# Designing a nanobody against a Spo0A homolog

The target is a bacterial homolog of stage 0 sporulation protein A (Spo0A). The site spans a strand, the helices flanking it and nearby loops.

Target sequence: MTKGHILIVDDDKNMLKMLRMFLVDDYNVTIVDSGKLALEAVIKKTPDLILLDYMMPLFDGPHVLEIIRKREESKNVPVLFLTSVTDREKILECLSLNPQGYLVKPISREELLQRVDEVLNPLKKIL

Starting nanobody: QVQLVESGGGSVQAGGSLRLSCAASGQISKIYYMGWFRQAPGKEREGVAALARIRGTTYYADSVKGRFTVSLDNAKNTVYLQMNSLKPEDTALYYCAATLFFSRDPLNPEIYLYWGQGTQVTVSA

Predicted structure:
Amino acid sequence: MTKGHILIVDDDKNMLKMLRMFLVDDYNVTIVDSGKLALEAVIKKTPDLILLDYMMPLFDGPHVLEIIRKREESKNVPVLFLTSVTDREKILECLSLNPQGYLVKPISREELLQRVDEVLNPLKKIL
Amino acid sequence: QVQLVESGGGSVQAGGSLRLSCAASGQISKIYYMGWFRQAPGKEREGVAALARIRGTTYYADSVKGRFTVSLDNAKNTVYLQMNSLKPEDTALYYCAATLFFSRDPLNPEIYLYWGQGTQVTVSA
């Protein structure tokens, strides 16, 4: 069974290193530090899930997601926003772009793995 | 976009039980947590119990563990709070709430986006 492929997008390189470390034992992980590089990575290979920082300079998370949703090859890719933003109005403005959810930082390895598993295995029942 | 309507509040003697209901309607498919919060006069709103809708995981404040149970009826989109062994300290206005956010602290009211109007619970000595 092929490991799932996760693309992580965050302009904070320390955050990228930490999140990759959390996931690399269980998933194939690609990290990029800008919205432009995120778009290039998606075009090169469609990931199974995108962890997408909400706040980034120039190409922020919502802008990246808007472009991804316009491409037929990537329009249905699950996206989880990573955010330390608690501004409810901004979060609600992105609902039309159909994000899979929002993760509030800080997040632990166990919590991230739980949420990623829920997205990638939605029919799995808790026993 | 999401409407929450609580019911089931009332007055009861200490040691008694009440069951609160919260019916959810609207754009509920993206809601990750549903939860119960309470506020006594002159106090801060506090988390009581929450439930993650996808996997059914439950979370409780220490003050209510073993006495309160949160549950979900998916067919009715209704979350319940069964409150047993009630104490006068449980007297408060109880709110149902819902959020899109996944967080390490599901009982933090600050992550909740949608709120009901509240239902009063009064526990007499």

Numbering is sequential along each chain, not by an antibody scheme. Nothing here is measured: every structure and every effect on binding is a model's prediction. All mutations are in the nanobody, and each mutant is compared with the parent sequence, the best design so far.

## 1. I54H/S103L

Ile54 in CDR2 rests on target Glu118, and Ser103 in CDR3 on target Val104. For binding, the pair is predicted to be detrimental. The mutant cannot be placed reliably, so crowding by leucine is only a possibility.

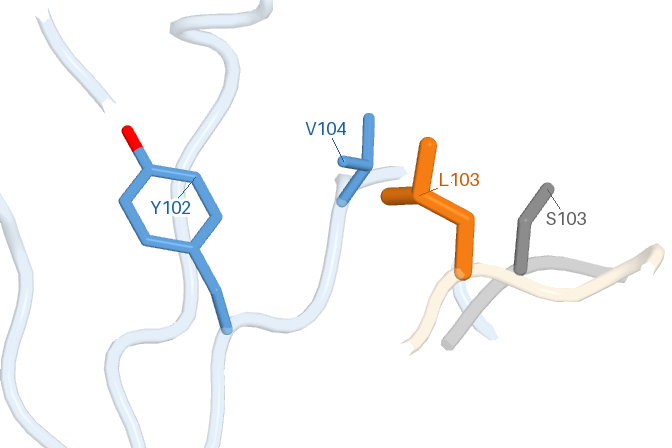
S103L near target Tyr102 and Val104, with the old side chain gray, the new one orange and target residues blue. Throughout, dashed lines are the polar contacts of just the one model drawn; the text counts only contacts that most of the models share.

## 2. K30Y/Y112L

Lys30 in CDR1 hydrogen-bonds to target Asn98 and the Pro99 backbone, while Tyr112 in CDR3 grazes target Arg88. Relative to the parent sequence, this mutant is expected to bind worse. Its pose is uncertain, but tyrosine may be a poor substitute for lysine's flexible hydrogen-bond donor.

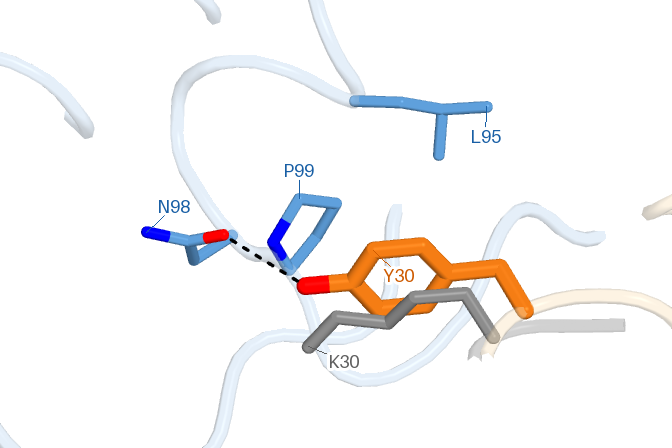
K30Y near target Leu95, Asn98 and Pro99.

## 3. Y32L/F102L/Y114L

Tyr32 in CDR1 lies against target Arg115 and Glu118, hydrogen-bonding to the latter. In CDR3, Phe102 pairs its backbone with target Tyr102 and Val104 and nestles among target Leu103, Ile107, Glu111, Gln114 and Arg115. Nanobody Tyr114 brushes target Leu92 and Leu95.

Predicted affinity declines. No dependable pose emerges; removing these rings plausibly costs packing surface.

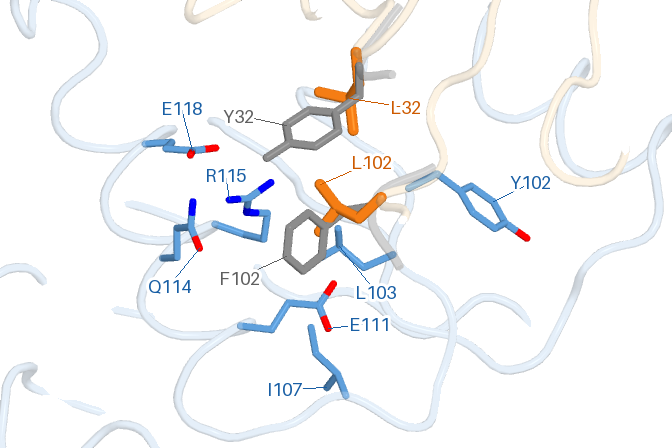
F102L and Y32L near target Leu103, Ile107, Arg115 and Glu118.

## 4. L100M/L113E/Y114F

In CDR3, Leu100 contacts target Leu95 and Tyr102, Leu113 leans on target Arg88, and Tyr114 skims target Leu92 and Leu95. The modelled effect on binding is detrimental. Glutamate could in principle pair with that arginine, but there is no trustworthy pose to show this or explain the decline.

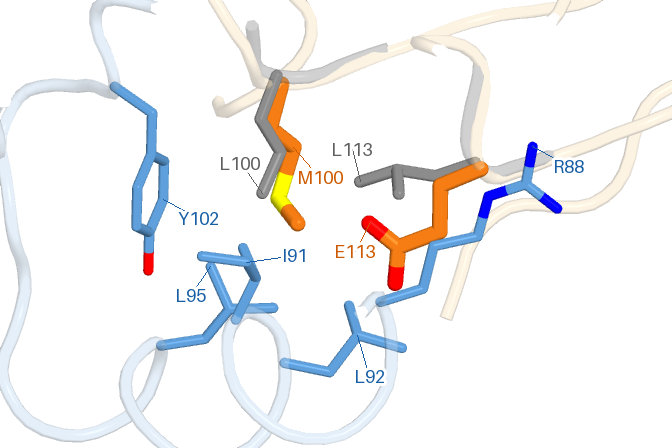
L100M and L113E, overlaid on the parent pose, near target Arg88, Leu95 and Tyr102.

## 5. S103G/L113M/Y114W

Ser103 touches target Val104, Leu113 meets target Arg88, and Tyr114 only just reaches target Leu92 and Leu95. This mutant is predicted to bind far better and becomes the parent sequence.

Met113 spans target Arg88 and Leu92, Trp114 settles on that same leucine, and Gly103 grazes target Glu111. Nanobody Phe101 gains target Arg88, Leu100 loses target Leu95, and Arg104 trades target Pro106 for Val104. Better coverage of the helix's nonpolar surface and a more pliable loop may both help, although no mutation is isolated.

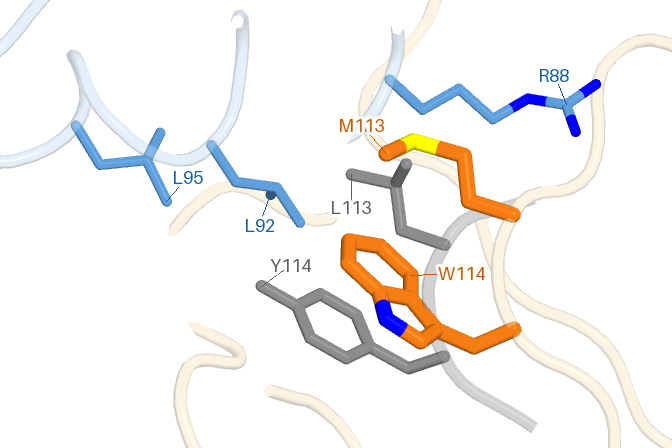
L113M and Y114W beside target Arg88, Leu92 and Leu95.

## 6. F102Y/Y112I

Phe102 occupies the pocket by target Leu103 and Ile107, and Tyr112 has little contact with target Arg88. Predicted affinity improves, and both mutations join the parent sequence.

Nanobody Tyr102 keeps the backbone pairing and most of the packing, losing target Gln114 but hydrogen-bonding to the target Glu111 backbone. The Ile112 backbone bonds to target Arg88, and nanobody Glu110 now meets target Val85. Either new hydrogen bond could contribute.

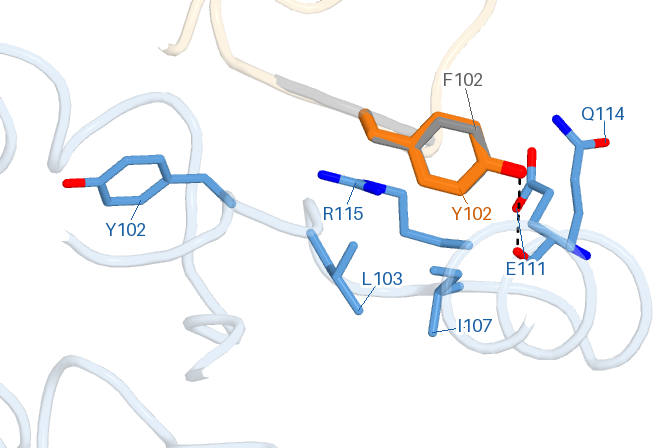
F102Y among target Leu103, Ile107, Glu111 and Arg115.

## 7. Y32R/Y102W/I112R

Nanobody Tyr32 and Tyr102 both lie against target Arg115, and the Ile112 backbone bonds to target Arg88. Together, the mutations are predicted to be highly detrimental. The pose is unresolved, but the added arginines may be repelled by the target's own, and tryptophan may overfill the pocket.

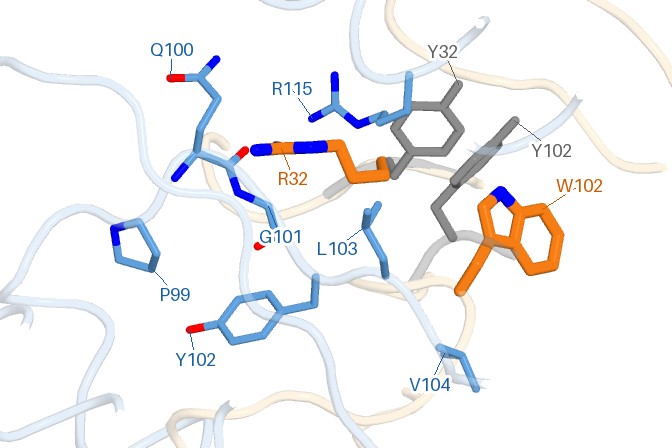
Y102W and Y32R, overlaid on the parent pose, near target Tyr102, Leu103 and Arg115.

## 8. K30R/F101Y/G103P

Lys30 bonds to the target's Asn98–Pro99 loop. Phe101 in CDR3 now sits among target Thr83, Val85, Arg88, Ile91, Tyr102 and Val104, while Gly103 skims target Val104, Pro106 and Glu111.

This mutant is expected to bind far worse than its parent. Without a reliable pose, we can only suspect that the hydroxyl is hard to bury or that proline distorts the neighboring backbone pairing.

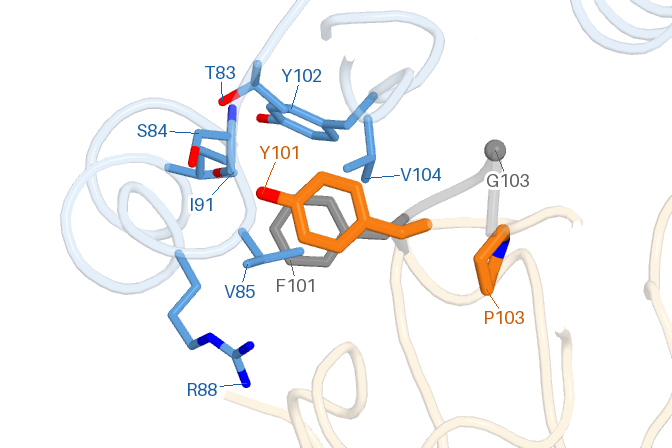
F101Y and G103P, overlaid on the parent pose, near target Val85, Ile91, Tyr102 and Val104.

## 9. L100A/Y102F

Leu100 rests on target Tyr102, and the nanobody's own Tyr102 bonds to the target Glu111 backbone. Computed affinity falls steeply.

Ala100 still touches the target tyrosine. Phe102 regains target Gln114 but loses the bond to Glu111, and new contacts from Lys30 to target Leu95 and Ile111 to target Val85 do not compensate. The missing hydroxyl, alanine's smaller surface or both may be responsible.

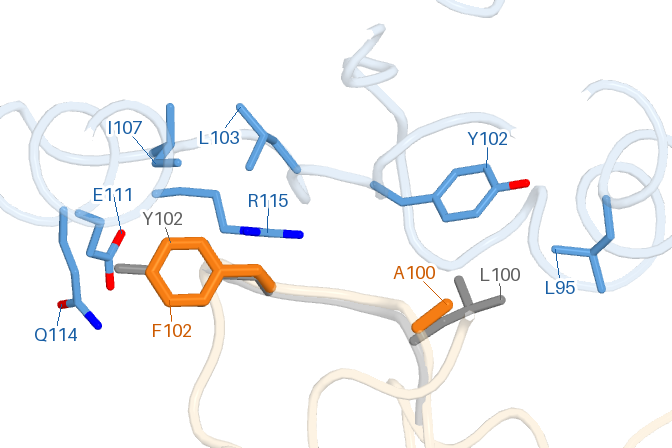
Y102F and L100A near target Tyr102, Ile107 and Glu111.

## 10. Y32E/F101V/R104Q

Tyr32 bonds to target Glu118, and Phe101 covers the patch around target Ile91. Arg104 in CDR3 lies on target Val104 and bonds to the Lys105 backbone. The predicted effect on binding is strongly detrimental. No convincing pose results; valine may be too small for the patch, but the other mutations could matter as much.

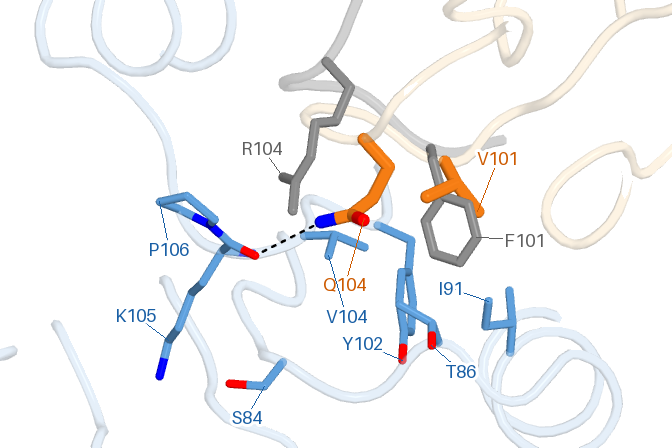
F101V and R104Q near target Ile91, Val104 and Lys105.

## 11. Y32R/R104T/I112M

Tyr32 contacts target Arg115 and Glu118, Arg104 reaches the target Lys105 backbone, and Ile112 bonds to target Arg88. Against the parent sequence, this mutant is modelled as binding far worse. Its placement is uncertain, though threonine probably lacks arginine's reach and Arg32 again risks repulsion.

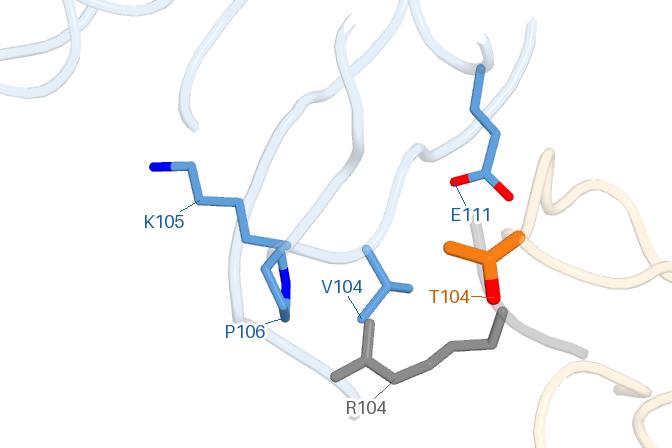
R104T near target Val104, Lys105 and Pro106.

## 12. L100V/G103L/I111L

Leu100 contacts target Tyr102, Gly103 lies lightly by target Val104, and Ile111 in CDR3 brushes target Val85 and Arg88. Predicted affinity drops sharply.

The nanobody shifts. Val100 keeps its contact, its Leu103 grazes target Arg115, and Leu111 meets target Thr86. Despite some gains elsewhere, Lys30 loses target Pro99, Tyr32 loses target Arg115, and Phe101 exchanges target Thr83 for Thr86. Bulk at nanobody position 103 may force the move, consistent with mutant 1.

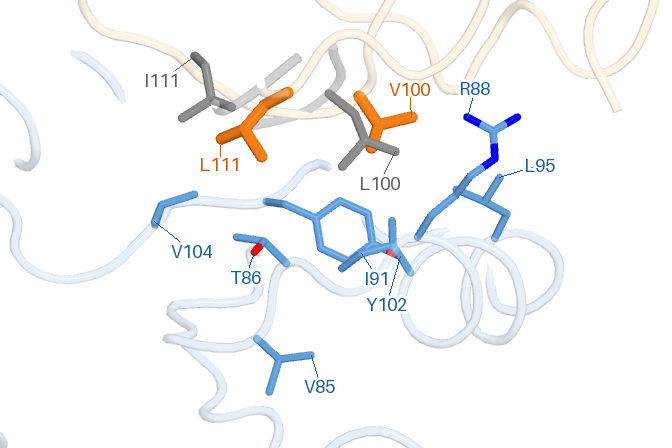
L100V and I111L near target Val85, Thr86 and Tyr102.

## 13. Y32R/Y102L

Nanobody Tyr32 and Tyr102 hydrogen-bond to target Glu118 and the Glu111 backbone, respectively. For binding, replacing both is predicted to be very detrimental. The pose is unreliable, but as in mutant 3, losing both rings probably weakens packing along that helix.

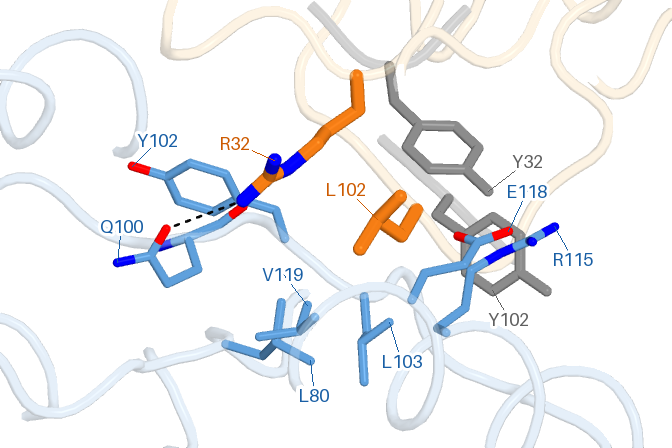
Y102L and Y32R near target Leu103, Arg115 and Glu118.

## 14. I54S/M113F

Ile54 lies on target Glu118, and Met113 across target Arg88 and Leu92. This mutant is expected to bind worse than the parent sequence.

Ser54 hydrogen-bonds to the glutamate, and Phe113 adds target Ile91. However, Phe101 loses target Arg88 and Trp114 loses target Leu92, suggesting that the rigid ring gains contact at its neighbors' expense.

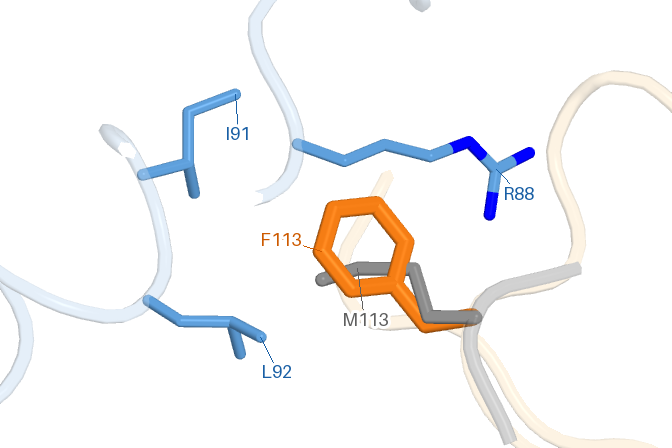
M113F against target Arg88, Ile91 and Leu92.

## 15. Y32E/I54R

Tyr32 and Ile54 both rest on target Glu118, with the tyrosine also against target Arg115. Modelled affinity shows a large decline.

Glu32 forms a salt bridge with target Arg115, and Arg55 gains target Gln114. But Arg54 brings its positive charge against Arg115, and neither new residue retains Glu118. Repulsion and lost packing likely outweigh the salt bridge.

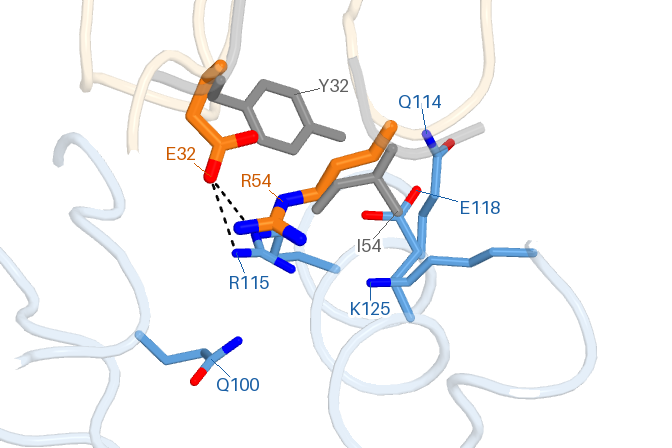
I54R and Y32E near target Arg115 and Glu118.

## 16. Y32Q/I111Y

Tyr32 packs on and bonds to target Glu118, while Ile111 grazes target Val85 and Arg88. The pair is predicted to be severely detrimental to binding. No firm pose is found; glutamine can hydrogen-bond but may not replace the ring's flat surface.

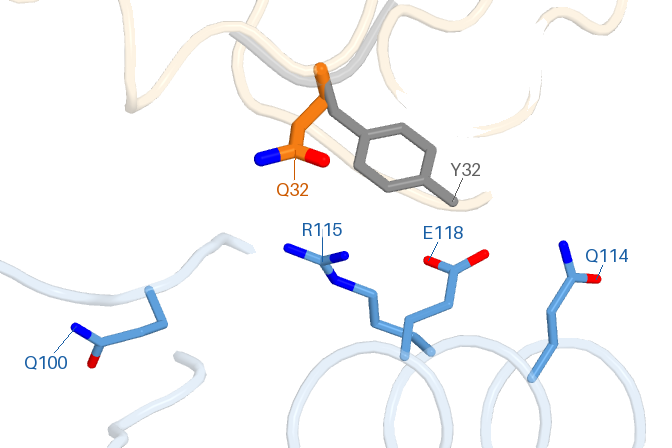
Y32Q near target Arg115 and Glu118.

## What this target wants

The best design is mutant 6, carrying F102Y/S103G/Y112I/L113M/Y114W. It is predicted to bind far better than the starting nanobody, with moderate confidence in the interface.

Final nanobody: QVQLVESGGGSVQAGGSLRLSCAASGQISKIYYMGWFRQAPGKEREGVAALARIRGTTYYADSVKGRFTVSLDNAKNTVYLQMNSLKPEDTALYYCAATLFYGRDPLNPEIIMWWGQGTQVTVSA

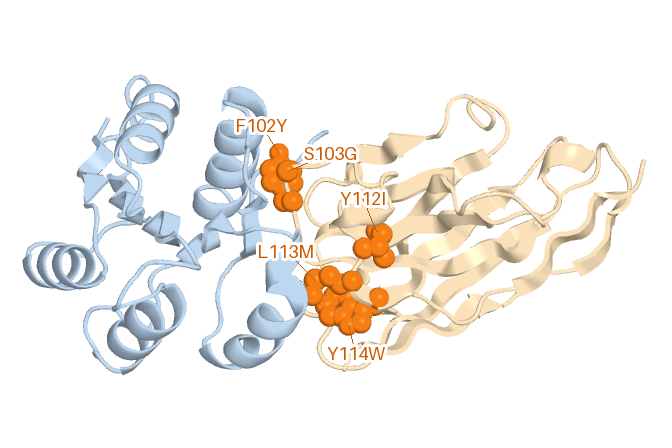
The final complex, with the target pale blue, the nanobody pale orange and the mutated side chains as orange spheres.

The predictions favor a CDR3 that pairs its backbone with the target strand and sets an aromatic ring on either side: Phe101 toward target Ile91, and nanobody Tyr102 toward target Ile107 and Glu111. They favor leucine at nanobody position 100, glycine at 103 and a long arginine at 104. Flexible Met113 and broad Trp114 cover target Leu92, while Ile112 contributes through its backbone.

Outside CDR3, they favor keeping Lys30 at the target's Asn98 loop, and Tyr32 and Ile54 on target Glu118. Every mutant replacing Tyr32 fares worse. Nanobody Arg55, never varied, forms a salt bridge with target Asp117.

The predictions discourage shrinking the central aromatics, adding bulk at nanobody position 103, placing positive charge near target Arg115, and gaining a contact by displacing a neighbor. Because mutations always come in groups, each of these preferences remains an inference.